# Replacements in a nanobody against IalB

The target is the invasion associated locus B (IalB) protein from Alphaproteobacteria.

Target sequence: MKNYLTFFIFILILTFATSSYANVEMGKWNFIKEVDYCFIGSAPVETDLPESKQRGITYILVYRINKSKDAIVQIAAGYPYKKDQNVDVTIGNVQFDFYSDDDTAWSNDDNKVIFAMKKGIKLTVKGESSRGTKTTDIYTLKGFTAAYNQLFNDC

Starting nanobody, numbered sequentially along the chain: QVQLQESGGGLVQAGGSLRLSCAASGSTGSTFSMGWYRQAPGKQRELVAAIFFRTHIQYANSVKGRFTISRDNAANTVYLQMNSLKPEDTAVYYCNVAIPIGIGRTEDYWGQGTQVTVSS

Co-folded model of the target and the binder:
């Protein structure tokens, strides 16, 4: 008799827990250590890529070379960017223009971008491919500061 | 250098399943990404699924919910479980490994490709 009631309550609790677990893994900032540099990286939690379109691997990363005091931000949208157009990166109320180099985008002032990332909740990337496809990709900044500290403490 | 050995392709009826495998040899460091691309006749090579930054997974929209990528780190092997196959999945499937070469750049290694043919 009492086993059926306990089993029923346990099922309801697991249903709510599994939903929360699935969302926590999206957008995690992972630390990777290489021989002569380290990086932290994440994937979008939201995108508006049309269902009929394809893209390559889509990411943001921040890397540190040879124990430098500074770090470098790189973004990839999984496509070659349209030439002579900036990639629009927005964190809170601050907009940054990233310049493209084929399939990657870079900042002219990584320190300002990183400062904004430490304070922000999300980072929005608006890009356009060389074929004219426009995308908006949203990254969470939850966990960014902790991952950023690993670049300096564990590298 | 990295060498890639693919297996698991073949002919299968629509609704069927296949499991692709790709064993990497010669790699001793971490990888930027490992994954699967495909190319159908007259089309550009497209990403199917990838694992990158250790634990992030990305799927092409056309395969989400039907395909599952996984990795066995001890065997240095990546798998693609393909379920509910459609004729549109017919292509040569290529294994890809990207190895970091510094400054956020990678060097790509490609398998020879394995044919997947899905009959209606």
């Amino acid at each position: 008799m009492k086993n059926y009631l306990t089993f029923f309550i346990f099922i309801l609790i697991l249903t709510f827990a599994t939903s929360s677990y699935a969302n926590v893994e999206m957008g995690k900032w992972n630390f990777i250590k290489e021989v002569d540099y380290c990086f932290i990286g994440s994937a979008p939690v939201e995108t508006d890529l049309p269902e009929s379109k394809q893209r390559g691997i889509t990411y943001i990363l921040v890397y540190r070379i040879n124990k430098s005091k500074d770090a470098i931000v790189q973004i990839a949208a999984g496509y070659p960017y349209k030439k002579d157009q900036n990639v629009d990166v927005t964190i809170g109320n601050v907009q940054f223009d990233f310049y493209s180099d084929d399939d990657t985008a870079w900042s002219n002032d990584d320190n300002k971008v990183i400062f904004a990332m430490k304070k922000g909740i999300k980072l929005t990337v608006k890009g356009e491919s060389s074929r004219g496809t426009k995308t908006t990709d949203i990254y969470t900044l939850k966990g960014f500061t902790a991952a950023y500290n690993q670049l300096f403490n564990d590298c | 250098q990295v060498q890639l050995q693919e297996s698991g392709g073949g002919l299968v009826q629509a609704g069927g399943s296949l499991r692709l495998s790709c064993a990497a040899s010669g790699s001793t460091g971490s990888t930027f990404s490992m994954g699967w691309y495909r190319q159908a006749p007259g089309k550009q090579r497209e990403l199917v699924a990838a694992i990158f930054f250790r634990t992030h997974i990305q799927y092409a929209n056309s395969v989400k919910g039907r395909f599952t990528i996984s990795r066995d780190n001890a065997a240095n092997t990546v798998y693609l479980q393909m379920n509910s196959l459609k004729p549109e999945d017919t292509a040569v499937y290529y294994c890809n490994v990207a190895i970091p070469i510094g400054i956020g750049r990678t060097e790509d290694y490609w398998g020879q490709g394995t044919q997947v043919t899905v009959s209606s």

All structures and outcomes here are computed predictions, and none is a measurement.

## Round 1: F53I+G104L

In the starting nanobody, the first parent sequence, F53 of CDR2 rests against target F39, G41, S42, Y59 and L61, and its backbone hydrogen-bonds to target N30. The backbone of G104 in CDR3 bonds to target Q74.

For the F53I+G104L variant, predicted affinity falls sharply relative to the parent sequence, which is kept. No binding arrangement can be modelled reliably, so contacts cannot show which replacement is responsible.

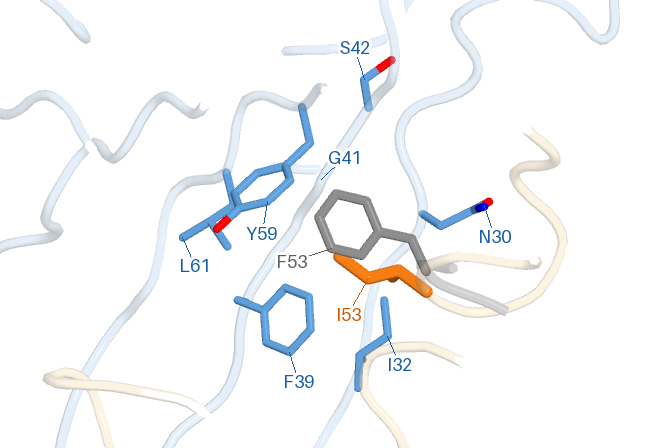
F53I overlaid on the parent pose, with the old side chain gray, the new one orange and target residues, including N30, F39, Y59 and L61, blue. Here and below, any dashes link polar atoms that lie close in one sampled model; a bond that most other predictions lack is treated as absent in the text.

## Round 2: F32P+Q58E

Binder F32 in CDR1 lies against target F39, Y59 and L61. Q58 in CDR2 touches target I57 and hydrogen-bonds to the flanking backbone at G56 and T58.

With the parent sequence as the baseline, F32P+Q58E lowers predicted affinity and is dropped. The nanobody docks differently, with P32 lacking a stable partner and E58 grazing target I65 and I72. Either lost aromatic packing or the loss of glutamine's hydrogen-bond donor could be to blame.

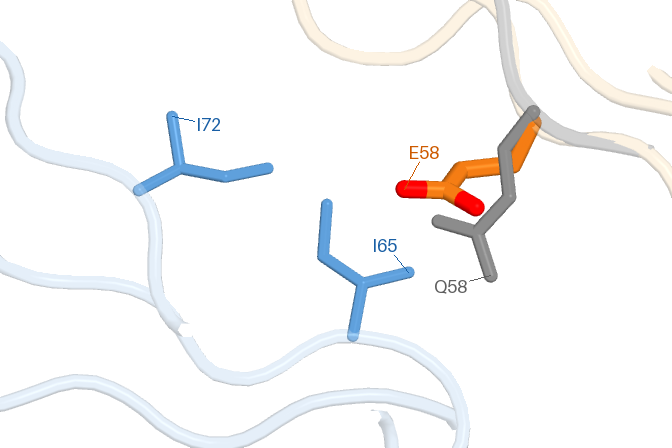
Q58E near target I65 and I72, with the parent overlaid on the variant's pose.

## Round 3: F53I

Binder F53, whose ring covers the target patch around F39, Y59 and L61, is now replaced alone.

The prediction is that F53I leaves affinity much lower, so the parent sequence stands. The binder reorients, bringing I53 against target Y63, I72 and W106. Isoleucine is hydrophobic but branches close to the backbone, a shape that may fit the original patch poorly.

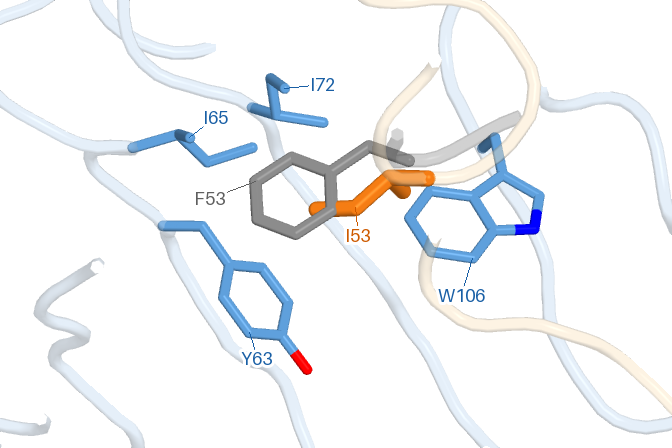
F53I in the variant's pose, beside target Y63, I65, I72 and W106.

## Round 4: F32M+T55N

Binder F32 contacts target F39, Y59 and L61, while T55 in CDR2 hydrogen-bonds to target N30.

When F32M+T55N is introduced into the parent sequence, modelled binding declines steeply, and neither replacement is kept. In a changed orientation, M32 meets target Y37 and Y63, and N55 has no lasting contact. Flexible methionine may substitute poorly for a flat ring, although the missing hydrogen bond could also matter.

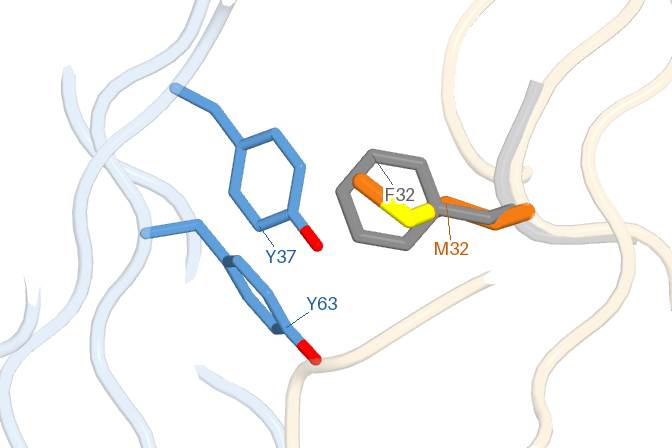
F32M in the variant's pose, beside target Y37 and Y63.

## Round 5: F32A+P100A

Alanine replaces both binder F32, which sits on target F39, Y59 and L61, and P100 in CDR3, which leans on target E34.

Against the parent sequence, F32A+P100A is predicted to make a far poorer binder and is discarded. The nanobody settles differently, and neither alanine engages the target consistently. Removing the ring probably sacrifices hydrophobic burial, and removing proline may loosen CDR3, but the two effects cannot be separated.

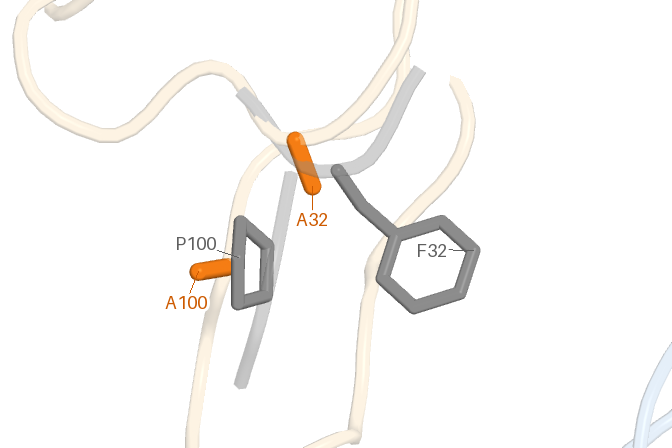
F32A+P100A in the variant's pose, with no target residue near enough to draw.

## Round 6: R105L

Binder R105 in CDR3 has no persistent contact with the target.

After R105L, the binder is expected to show roughly the same affinity as the parent sequence, which is retained. L105 reaches target E34 and F39, but within a different docking arrangement. New contacts need not be a net gain when the rest of the interface also moves.

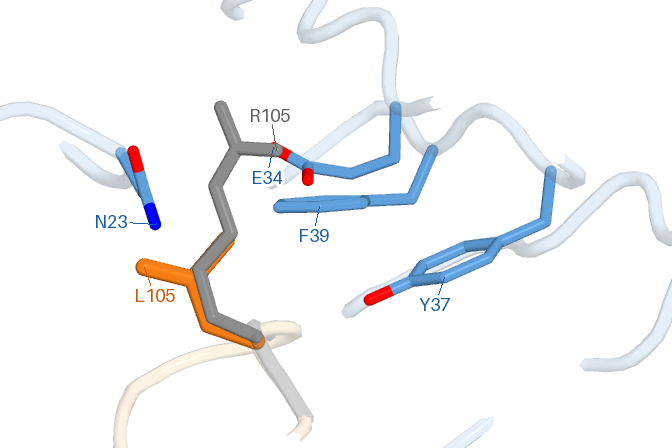
R105L in the variant's pose, with target N23, E34, Y37 and F39.

## Round 7: F53S+I101V

Binder F53 occupies the patch around target F39 and L61, whereas I101 in CDR3 only brushes target Y37.

For the F53S+I101V variant, computed affinity falls, and the parent sequence stays. In the rearranged complex, S53 hydrogen-bonds to target Y99 and touches W106, while V101 skims target I57. Small, polar serine is probably ill suited to the original hydrophobic patch, though valine may share in the loss.

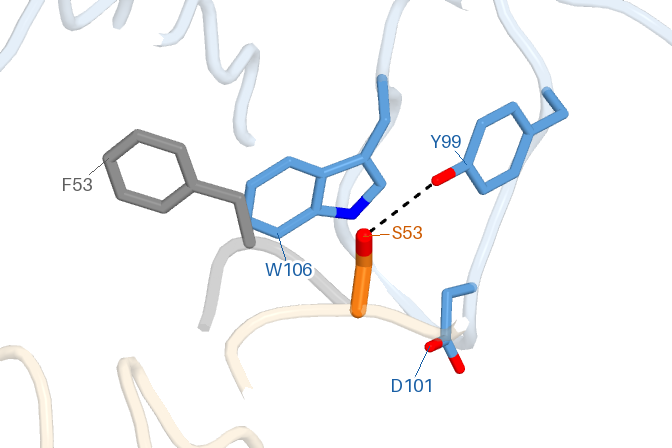
F53S in the variant's pose, with target Y99, D101 and W106.

## Round 8: F32Y

This replacement adds a hydroxyl to binder F32, the ring nestled against target F39, Y59 and L61.

With the parent sequence as the baseline, F32Y greatly lowers predicted affinity and is rejected. Y32 contacts target Y63 instead, and binder G104 loses its backbone bond to target Q74. The original site may lack room or a partner for the hydroxyl, so that even a conservative replacement disturbs the interface.

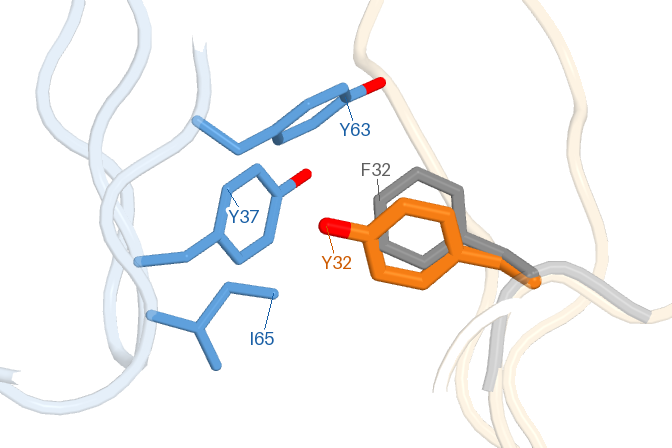
F32Y in the variant's pose, with target Y37, Y63 and I65.

## Round 9: H56Y+G102L

Binder H56 in CDR2 lies along target G27, K28, S42 and A43 and hydrogen-bonds to the K28 backbone. G102 in CDR3 makes glancing contact with target Y37.

It would seem from the prediction that H56Y+G102L leaves affinity higher, and this variant becomes the parent sequence. Y56 spreads across target E25, M26, K28, N30, S42 and A43 and bonds to the target backbone at K28, W29 and G41. L102 finds no regular partner, and binder F53 loses touch with target S42. Tyrosine's larger ring and hydroxyl offer a plausible explanation, but its effect is not isolated.

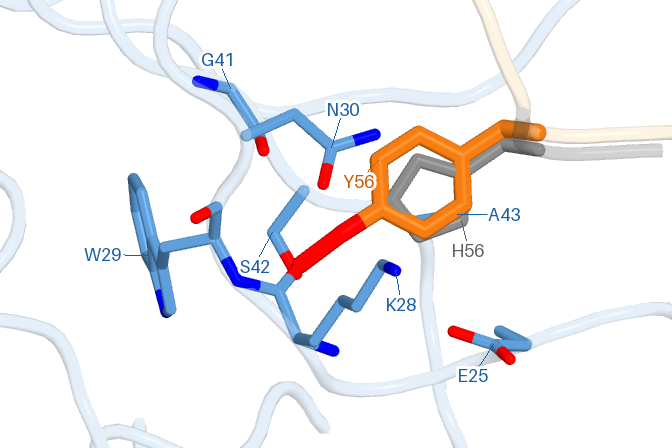
H56Y among target E25, K28, W29, N30, G41, S42 and A43.

## Round 10: F53L

In the new parent sequence, binder F53 touches target F39, G41, Y59 and L61, with its backbone bonded to target N30.

When F53L is introduced, predicted binding improves, and the replacement is carried forward. The binder shifts, and L53 keeps the N30 bond while contacting target F39, G41, S42 and L61. Binder F32 picks up contact with target F39, and the G104 backbone bonds to target Y63. Leucine branches farther from the backbone than isoleucine, which may explain their opposite outcomes, although their parent sequences also differ.

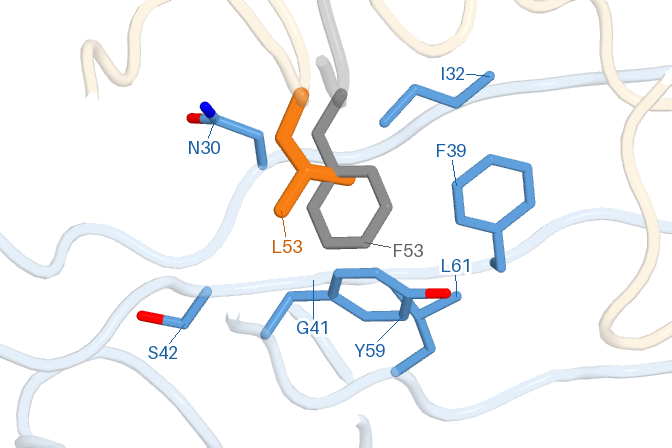
F53L with target N30, I32, F39, G41, S42, Y59 and L61.

## Round 11: P100R+L102G

In the binder's CDR3, P100 rests on target E34, and L102 now lightly touches target Y37.

Against the parent sequence, P100R+L102G is predicted to give a much poorer binder and is set aside. The docking changes, with R100 hydrogen-bonding to target Y59 and forming a salt bridge with target D103. These attractive pairings apparently fail to offset the loss of the earlier arrangement, which rigid proline may help to maintain.

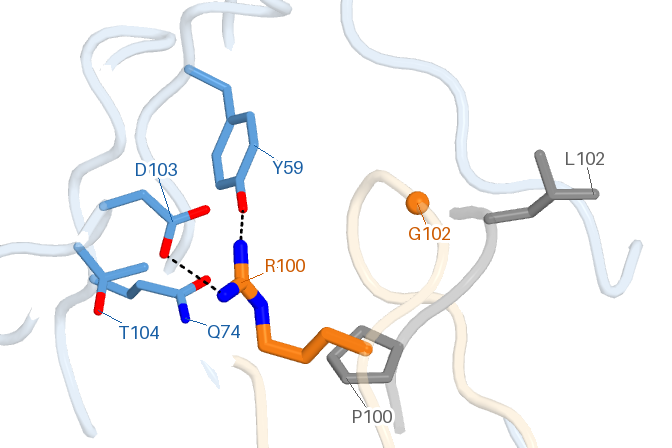
P100R+L102G in the variant's pose, with target Y59, Q74, D103 and T104.

## Round 12: R54K+L102G

Binder R54 in CDR2 hydrogen-bonds to the backbone of target F31, while binder L102 just reaches target Y37.

After R54K+L102G, the binder shows a predicted gain in affinity, and both replacements enter the parent sequence. K54 preserves the F31 bond and adds contact with target I32, while the restored G102 bonds through its backbone to target Y37. Lysine's aliphatic stem may suit I32, and glycine may let the loop turn toward Y37. Either could account for the gain.

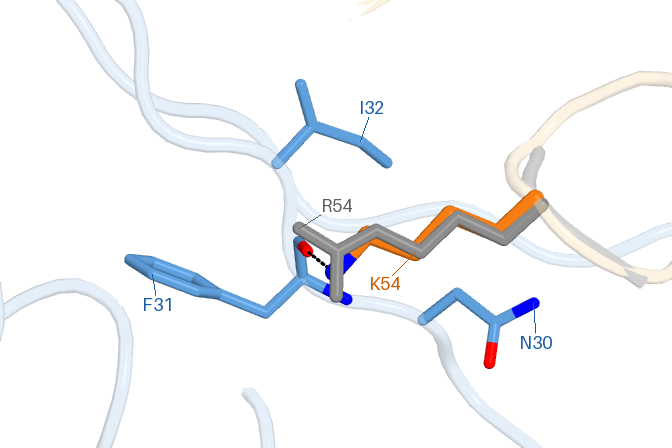
R54K beside target N30, F31 and I32.

## Round 13: S33V

Binder S33 in CDR1 has only marginal contact with target I57.

For the S33V variant, predicted affinity falls far below that of the parent sequence, so serine stays. V33 presses against I57, but binder N61 loses a bond to the target P50 backbone, P100 leaves target E34, and G102 loses its bond to target Y37. The added bulk may displace the binder enough to spoil these other interactions.

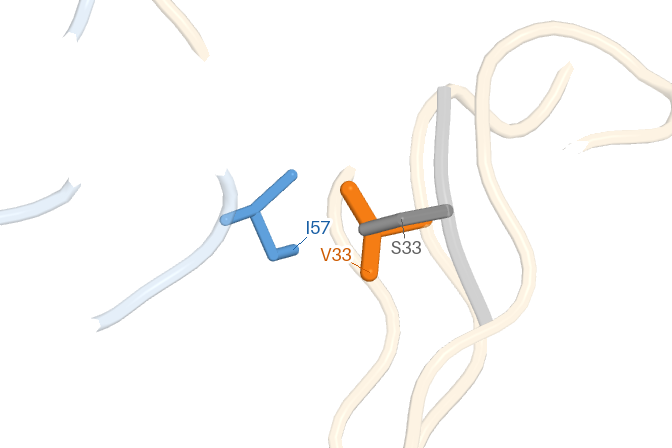
S33V next to target I57.

## Round 14: K54L+G104K

Binder K54 bonds to the target F31 backbone and touches I32, while the backbone of binder G104 bonds to target Y63.

With the parent sequence as the baseline, K54L+G104K lowers computed affinity and is not adopted. L54 still touches I32, but its side chain cannot donate the hydrogen bond. K104 contacts target I72 and W106, bonds to the S107 backbone and forms a salt bridge with D110.

Binder N61 gains a bond to the target E51 backbone, and binder P100 and G102 engage target Y63. However, binder S30, E46 and A50 lose interactions with target E34, Q54 and I57, respectively. The losses presumably outweigh the additions.

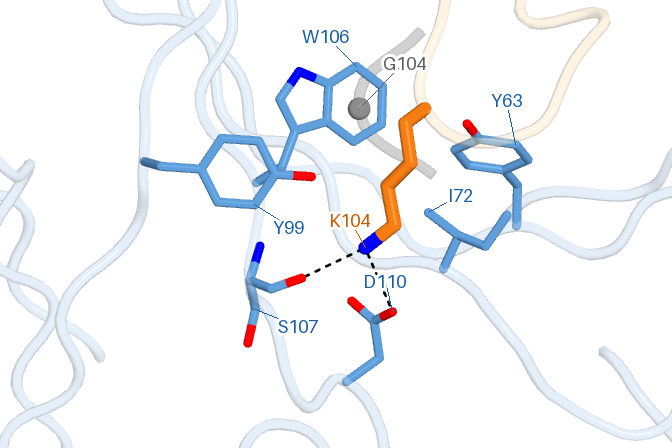
G104K in the variant's pose, with target Y63, I72, Y99, W106, S107 and D110.

## Round 15: S33Q+L53F

Binder S33 grazes target I57. Binder L53 fits against target F39, G41, S42 and L61 and bonds through its backbone to N30.

In the prediction, S33Q+L53F leaves affinity far lower, and the parent sequence is unchanged. The binder shifts, neither new residue holds a contact, and binder N61, P100 and G102 lose the same interactions as with S33V. That resemblance suggests crowding at position 33, but undoing the favorable F53L may contribute too.

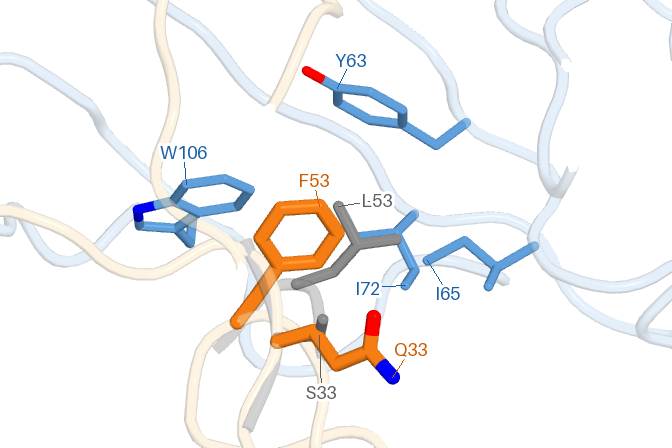
S33Q+L53F in the variant's pose, with target Y63, I65, I72 and W106.

## Round 16: I101H+G102S

Both CDR3 positions face target Y37: binder I101 brushes it, and the G102 backbone hydrogen-bonds to it.

When I101H+G102S is introduced, predicted binding holds about steady, and the parent sequence is kept. H101 and S102 each make only light contact with Y37. The contacts do not explain why losing the hydrogen bond has so little effect.

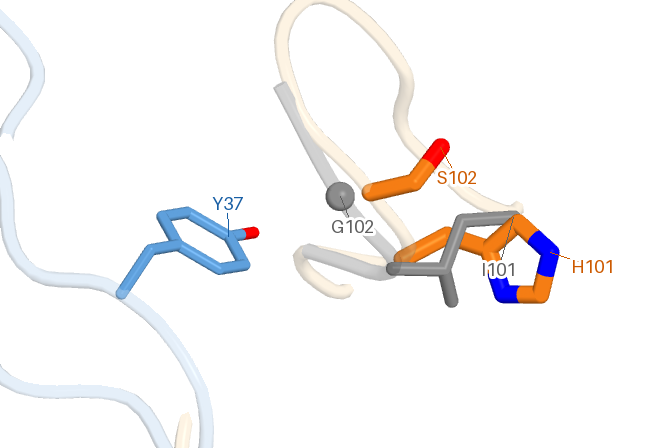
I101H+G102S beside target Y37.

## The resulting design: F53L+R54K+H56Y

The best design overall comes from round 12: QVQLQESGGGLVQAGGSLRLSCAASGSTGSTFSMGWYRQAPGKQRELVAAIFLKTYIQYANSVKGRFTISRDNAANTVYLQMNSLKPEDTAVYYCNVAIPIGIGRTEDYWGQGTQVTVSS

It carries F53L+R54K+H56Y, all in CDR2, with position 102 returned to glycine. Its predicted binding is far better than that of the starting nanobody, and its interface is modelled with confidence.

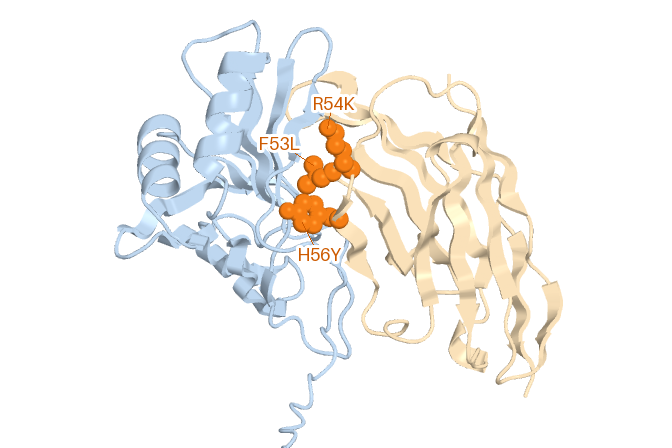
The whole final complex, with the target pale blue, the binder pale orange and the F53L+R54K+H56Y side chains as orange spheres.

## What IalB wants from a binder

The predictions favor well-shaped hydrophobic side chains on the target strands bearing F39, Y59 and L61: phenylalanine at binder position 32 and leucine at 53. Nearby, they favor tyrosine at 56, hydrogen-bonded to target K28 and S42, and lysine at 54, reaching target F31 and I32, although each arrives alongside another replacement.

In the final model, binder L47, A50, F52 and Q58 surround target I57, and I103 lies against target Y37, Y63, I65 and W106. Polar binder residues S30, E46, T55, Q58 and N61 supply hydrogen bonds, though their individual importance is untested. The favored design also keeps a small serine at 33, proline at 100, and glycines at 102 and 104, whose backbones bond to target Y37 and Y63.

The predictions argue against replacing binder F32, even with tyrosine, against isoleucine or probably serine at 53, and against added bulk at 33. Variants with long, positive side chains at 100 or 104 also fare worse despite new salt bridges. The favored replacements add contacts while largely preserving those already in place.